# Designing an Antibody Fv Against the RadC-like JAB Domain-Containing Protein

The target is the RadC-like JAB domain-containing protein from unclassified Candidatus Epulonipiscium.

Target sequence: MEKKIVMALNSADKKIFFEPQFDDMPSGLKEELKAGIIKLTDQVKGIIVVSFNENGNLIIEHQDAFPDEINVDYVINEFLNSKTQLLKSLKIWYLIYKTKEGKLAREALLKPNRPVR

Starting antibody, heavy and light chains, each numbered sequentially: VH: DVQLQESGPSLVKPSQTLSLTCSVTGDSVTKRGWSWIRKFPGNRLEYMGFVSKLGRTYYNPSLKSRISITRDTSKNQYYLDLNSVTTEDTATYYCANRRFDYWGQGTLVTVSA VL: DIVLTQSPATLSVTPGNSVSLSCRASQSVGRGLHWYQQKSHESPRLLIKYANQLQSGIPSRFSGSGSGTDFTLSINSVETEDFGMYFCQQIVGRLPTFGGGTKLEIK

Predicted structure:
Amino acid sequence: MEKKIVMALNSADKKIFFEPQFDDMPSGLKEELKAGIIKLTDQVKGIIVVSFNENGNLIIEHQDAFPDEINVDYVINEFLNSKTQLLKSLKIWYLIYKTKEGKLAREALLKPNRPVR
Amino acid sequence: DVQLQESGPSLVKPSQTLSLTCSVTGDSVTKRGWSWIRKFPGNRLEYMGFVSKLGRTYYNPSLKSRISITRDTSKNQYYLDLNSVTTEDTATYYCANRRFDYWGQGTLVTVSA
Amino acid sequence: DIVLTQSPATLSVTPGNSVSLSCRASQSVGRGLHWYQQKSHESPRLLIKYANQLQSGIPSRFSGSGSGTDFTLSINSVETEDFGMYFCQQIVGRLPTFGGGTKLEIK
């Protein structure tokens, strides 16, 4: 339905807000994501917001246009292309643990009367 | 679903200001960046400029003293003003979002005496 | 400004055949190049973003390749609805610039 914010970063003071509902993200994925977004601030100044869309794809947004020589959307796209394995892992985790469909599937696997095939 | 629609005069006299409106539906004008693009006779496309989510503007240097892009959040619209037009400004004008995946249908503006 | 040169200016093709359209940049744009289709009396339609990413809703017969200065839009098995203008656009410089276009027409 709508995007769920994962983190926000202000490049001026390097402060990261990480959304508490995602604190259960596996620590390896969380730290790789944080490190990558911090590096992104070398090329993208301002406020960066990272979200999951409803399909588990990561969306990176900037609050303003990049000055003069580089379009912010291009820089973000190149970052995402360099992180394809991280994005796949995050998507799988999100779909399993953060969606209604994932919750229903996990609950169905735990039912005692589930048919044996 | 985001939709864009251009409106404004189809005929403008030389030396006047060309003023166009882009009406945005399906999202708030403050949630995205918005662009103006024009297509001249002969199929040449020119990016004119945009307004960001925070209201900052970037203009094509070839237009910089003549162009203004503004927005009105209460009407959910953004605008193009192009000053001191000549016949060389005759073109089809498009509004589009910053990522170019939503476009208006375009409006032809003829500059003629 | 980054100049994009499209070739050929006009490309005639029989439906069912495949074609490739070229876009060359005056300096490297990395993968920051988009492709558009524009049919008569319509607005531009984004086909390919960032050199090779197919836009949602675009048929898979369209594909893009290249990086740096040389880019190609490929149409596998051209259909009658594919005739029209095709433009490339770079989004790496200060402001986007467009190529001069290639007209795809029936042979």

Every structure and every binding outcome described here is computed by a prediction model; none was measured in a laboratory.

## The second heavy-chain loop

The first round makes one swap, L to D at heavy-chain position 54. L54 rests against Q63 and D64 of the target. The variant is expected to be a weaker binder, so the starting design remains the current lead. D54 has no reliably predicted placement, but an acidic side chain beside the target's acidic D64 would probably be repelled.

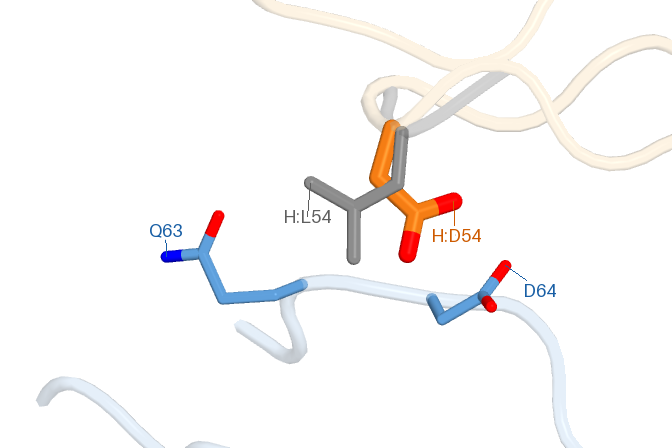
Heavy-chain L54D near target Q63 and D64, with the old side chain in gray, the new one in orange and the target in blue. The close-ups each come from a single predicted structure, whose polar contacts are dashed; the text counts only contacts that most of the models share.

Next comes Y to V at heavy-chain position 58, where the tyrosine only grazes target P67. Computed binding goes down, and Y58 stays. The model does not place V58 with confidence. Valine is smaller and has no aromatic ring, so it probably offers the proline less surface.

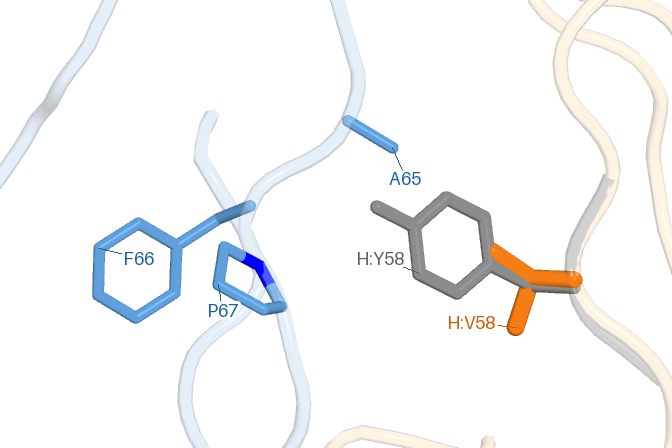
Heavy-chain Y58V near target A65, F66 and P67.

## The third light-chain loop

Three light-chain swaps now arrive together: I to V at position 91, G to K at position 93 and R to S at position 94. I91 lies against target N71 and Y74, G93 just reaches E69 and N71, and R94 leans on D68. The trio is expected to be a stronger binder and becomes the current lead. V91 now forms a backbone hydrogen bond to N71, and K93 a salt bridge with E69. The S94 side chain hydrogen-bonds to the backbone of D68 and I70, while its own backbone pairs with that of E69. Opposite charges at K93 and E69 plausibly help, but the round cannot divide the credit.

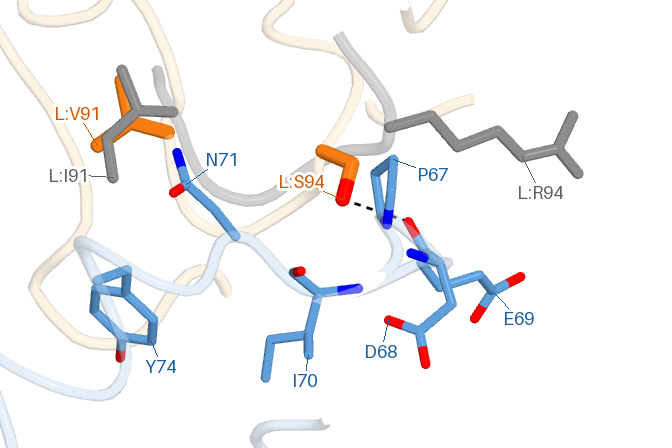
Light-chain R94S and I91V near target D68, E69, I70, N71 and Y74.

## The first and second light-chain loops

Y to M at light-chain position 50 is tested alone. Y50 sits against target Y74 and N77. The swap is expected to hurt badly, and the lead keeps its tyrosine. M50 still covers Y74 and N77 and even reaches E78, but the hydrogen bond from light-chain Q53 to N77 disappears. Losing the aromatic ring may matter too, though the contacts alone do not account for so large a drop.

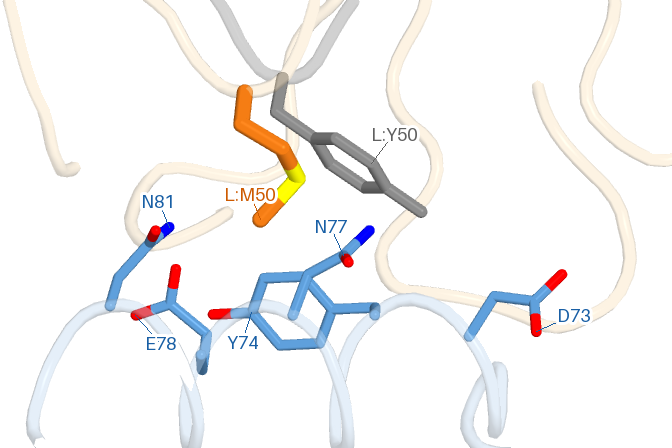
Light-chain Y50M near target D73, Y74, N77 and E78.

At light-chain position 31, the swap is R to N. R31 makes only slight contact with target Y74, E78 and N81. The variant is expected to be a weaker binder, and R31 is retained. N31 does gain a hydrogen bond to E78, but the one between Q53 and N77 is lost again. Asparagine also lacks the positive charge that probably suits acidic E78.

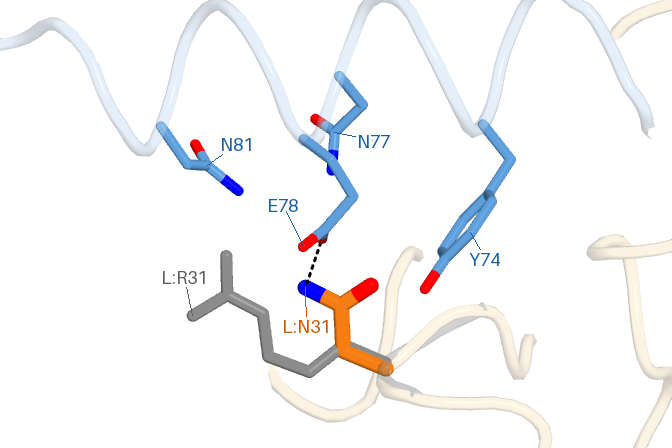
Light-chain R31N near target Y74, N77, E78 and N81.

## Across both chains

This round combines three light-chain swaps: G to V at position 30, V to L at position 91 and K to S at position 93. In the current lead, G30 lightly touches target Y74, V91 holds its backbone hydrogen bond to N71, and K93 its salt bridge with E69. Computed binding goes down sharply, and none of the three is kept. No new side chain is placed reliably. Serine cannot replace lysine's charge opposite E69, a likely part of the loss, but the swaps are not separated.

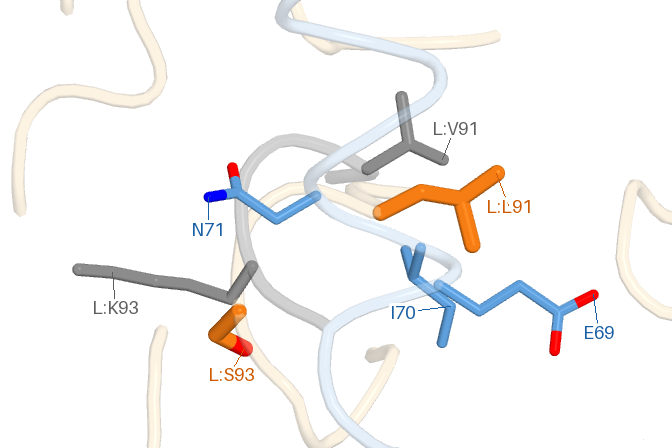
Light-chain V91L and K93S near target E69, I70 and N71.

Another trio spans the chains: Y to S at heavy-chain position 58, Y to I at light-chain position 50 and S to R at light-chain position 94. Heavy-chain Y58 now sits firmly against target P67, light-chain Y50 against Y74 and N77, and S94 bonds along D68, E69 and I70. Together the swaps are expected to make a far weaker binder, and the lead is unchanged. Again, the new residues have no trustworthy placement. Two aromatic rings vanish at once, which probably costs contact surface, but no single swap can be blamed.

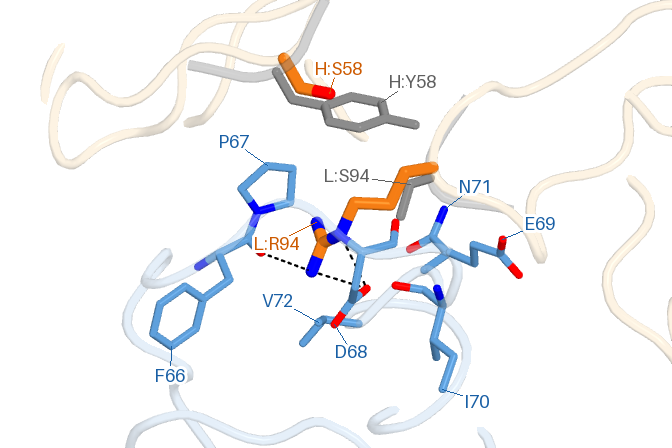
Light-chain S94R and heavy-chain Y58S near target P67, D68, E69 and I70.

K to R at heavy-chain position 31 changes a residue with no steady contact to the target. Computed binding stays about the same, and the lead keeps K31. R31 finds no steady contact either, and the positive charge is preserved, which fits the flat result.

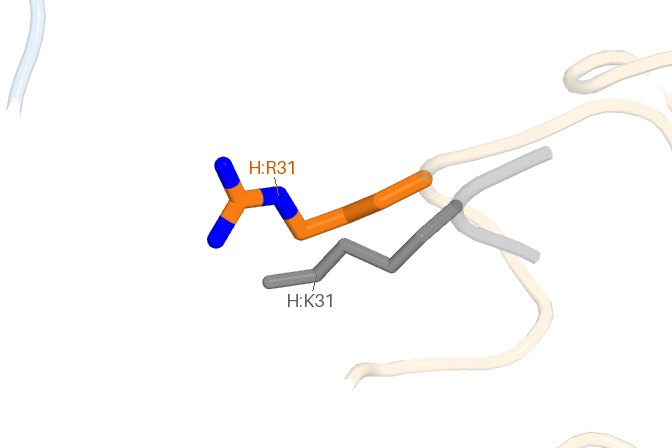
Heavy-chain K31R, with no target residue close enough to be drawn.

## Light-chain position 92

V to L at light-chain position 92 changes a residue that lies against target Y74 while its backbone pairs with that of N71. This single swap is expected to help, and L92 joins the current lead. Both contacts persist, while heavy-chain L54 loses its contact with D64. Leucine's larger nonpolar side chain probably covers Y74 better.

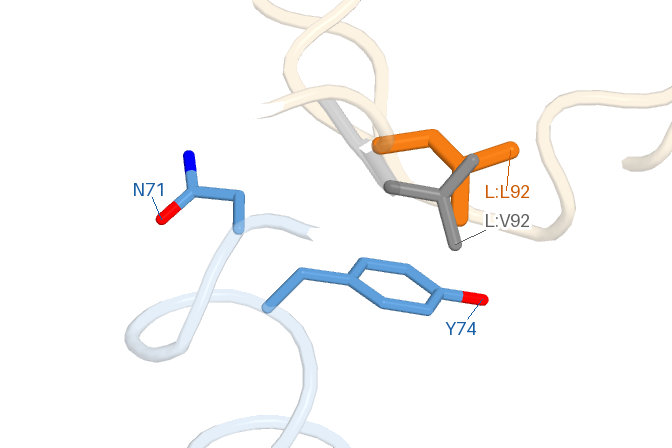
Light-chain V92L near target N71 and Y74.

## The heavy-chain loops and their light-chain neighbors

Three heavy-chain swaps come next: R to S at position 56, Y to W at position 58 and R to N at position 99. R56 skims target A65 and P67, Y58 rests on P67, and R99 forms a salt bridge with D73. The combination is expected to be a much weaker binder and is set aside. S56 hydrogen-bonds to the backbone of D64 and W58 still covers P67, but N99 hardly meets D73, and heavy-chain L54 leaves A65. The lost charge pairing with D73 may contribute, though the round does not isolate it.

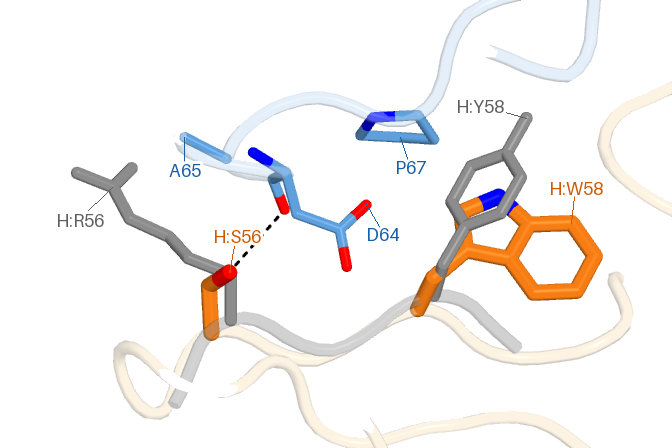
Heavy-chain R56S and Y58W near target D64, A65 and P67.

Four swaps follow: Y to S at heavy-chain position 58, R to S at heavy-chain position 99, G to L at light-chain position 30 and Y to L at light-chain position 50. The old residues are Y58 on target P67, R99 paired with D73, G30 brushing Y74, and Y50 covering Y74 and N77 while hydrogen-bonding to the backbone of D73. Computed binding falls steeply, and the lead stands. S58 and S99 hold no steady contact. L30 and L50 both touch Y74, but L50 gives up N77 and the D73 bond, which a leucine side chain cannot make. That loss is a plausible share of the damage, not a proven one.

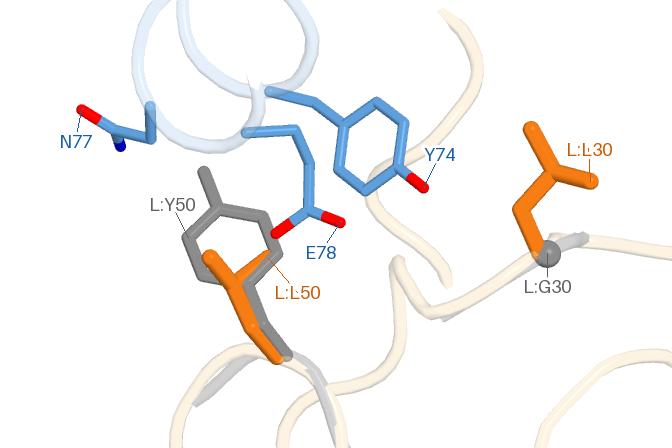
Light-chain Y50L and G30L near target Y74, N77 and E78.

Another four are tried: R to D at heavy-chain position 32, S to N at heavy-chain position 52, R to S at heavy-chain position 99 and L to I at light-chain position 33. S52 sits against target D64 and R99 pairs with D73; R32 and L33 have no steady contact. The set is expected to be a stronger binder, and all four swaps enter the current lead. The N52 side chain now hydrogen-bonds to the backbone of D64, while S99 scarcely meets D73. Elsewhere, heavy-chain R56 settles on A65, the heavy-chain Y58 side chain bonds to the backbone of E69, and light-chain V29 gains a backbone hydrogen bond to Y74. The salt bridge between heavy-chain R98 and D64 is lost. These new polar contacts may outweigh the lost charge pairs, but the swaps cannot be ranked.

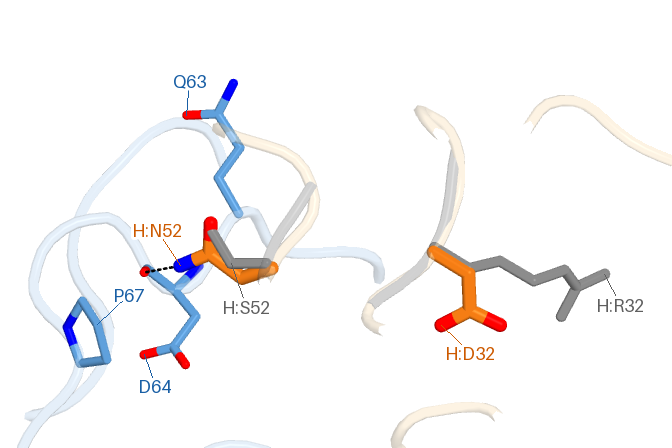
Heavy-chain S52N and R32D near target Q63, D64 and P67.

## Around target P67 and E69

K to D at light-chain position 93 is tested alone, replacing the partner of target E69 in a salt bridge. The variant is expected to be a weaker binder, and K93 stays. D93 only skims E69 and N71, although heavy-chain Y58 and light-chain S94 both move onto E69. Two negative charges facing each other probably repel.

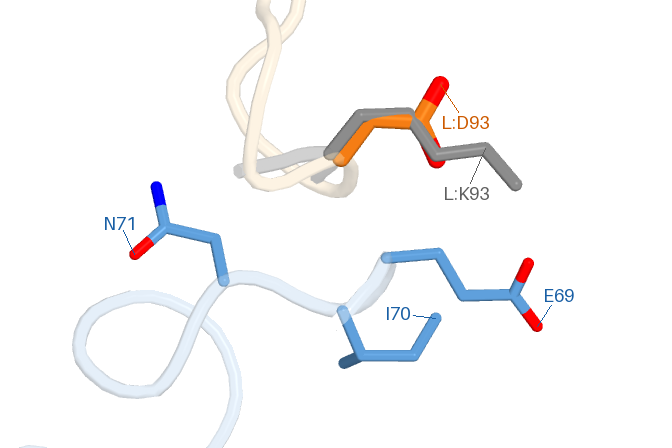
Light-chain K93D near target E69, I70 and N71.

The next round joins R to L at heavy-chain position 56, Y to H at heavy-chain position 58 and K to L at light-chain position 93. R56 lies on target A65 and P67 and hydrogen-bonds to the backbone of A65; Y58 covers P67 and D68 and bonds to the backbone of E69; K93 pairs with E69. Together they are expected to hurt, and the lead is kept. L56 retains only P67, H58 has weak contact with P67 and D68, and L93 touches E69 without a salt bridge. Leucine can supply neither arginine's polar bond nor lysine's charge, a likely factor in the combined loss.

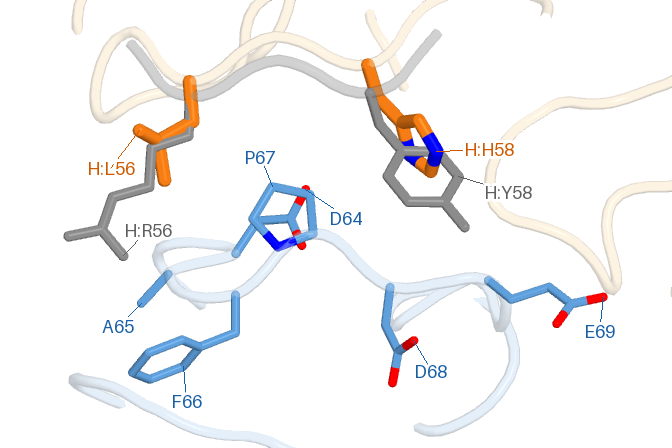
Heavy-chain R56L and Y58H near target A65, P67, D68 and E69.

The last round has four swaps: T to A at heavy-chain position 57, and L to V at position 92, K to L at position 93 and S to R at position 94 of the light chain. T57 grazes target P67, L92 covers Y74, K93 pairs with E69, and S94 bonds along D68 to N71. Computed binding goes down, and the lead stands. V92 keeps its contacts and R94 reaches P67, D68 and E69, but L93 has no charge for E69, and heavy-chain R56 loses A65. The missing charge probably matters, though other swaps may contribute.

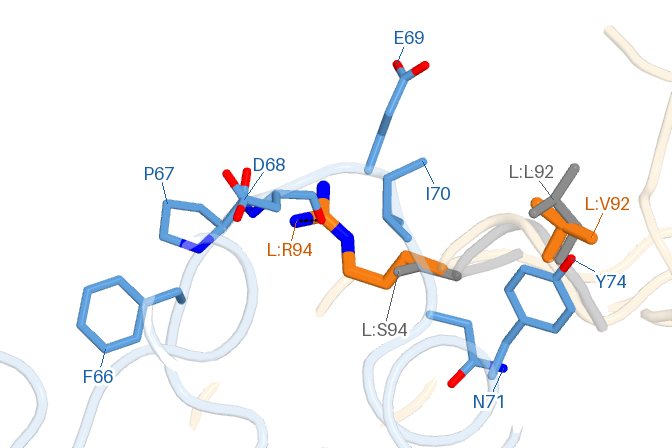
Light-chain S94R and L92V near target P67, D68, E69, N71 and Y74.

## The complete interface

The best design overall is the lead that took in D32, N52 and S99 in the heavy chain and I33 in the light chain, on top of V91, L92, K93 and S94 in the light chain. It is expected to be a far stronger binder than the starting antibody.

Final design: VH: DVQLQESGPSLVKPSQTLSLTCSVTGDSVTKDGWSWIRKFPGNRLEYMGFVNKLGRTYYNPSLKSRISITRDTSKNQYYLDLNSVTTEDTATYYCANRSFDYWGQGTLVTVSA VL: DIVLTQSPATLSVTPGNSVSLSCRASQSVGRGIHWYQQKSHESPRLLIKYANQLQSGIPSRFSGSGSGTDFTLSINSVETEDFGMYFCQQVLKSLPTFGGGTKLEIK

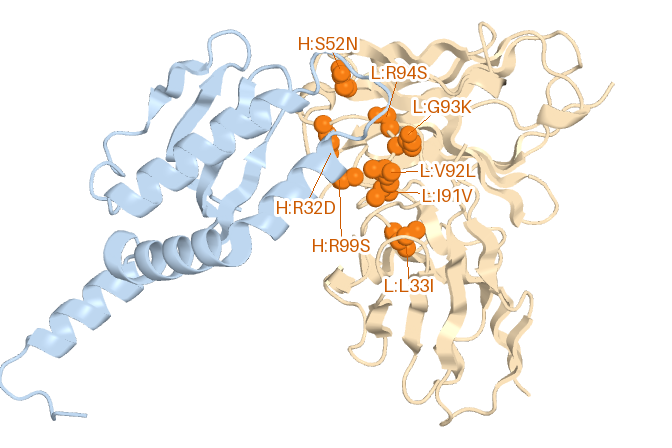
The whole final complex, with the target in pale blue, the binder in pale orange and the side chains changed from the start as orange spheres.

## What this target wants from a binder

The predictions favor a positive charge at light-chain position 93, facing target E69. Aspartate alone is worse there, and serine and leucine appear only in weaker combinations. Beside it, small, polar S94 suits the backbone from D68 to N71, and arginine there comes only with losses in mixed rounds.

Target Y74 favors a broad nonpolar or aromatic surface. Leucine beats valine at light-chain position 92 when tested alone. Tyrosine is preferred at light-chain position 50: methionine alone costs a great deal, and isoleucine and leucine fare badly in company. R31 nearby is also worth keeping over asparagine.

In the heavy chain, the predictions favor nonpolar L54 over aspartate, and Y58 near P67 and E69. Valine alone is worse at 58, while serine, tryptophan and histidine are tested only in losing mixtures. R56 is probably useful for A65 and P67, though it is never tested alone. N52 is promising but shares its credit. Position 99 stays open, since serine appears in both a better and a worse combination.

Above all, avoid placing acidic side chains against the target's acidic D64 and E69, and avoid trading away the tyrosines at heavy-chain position 58 and light-chain position 50.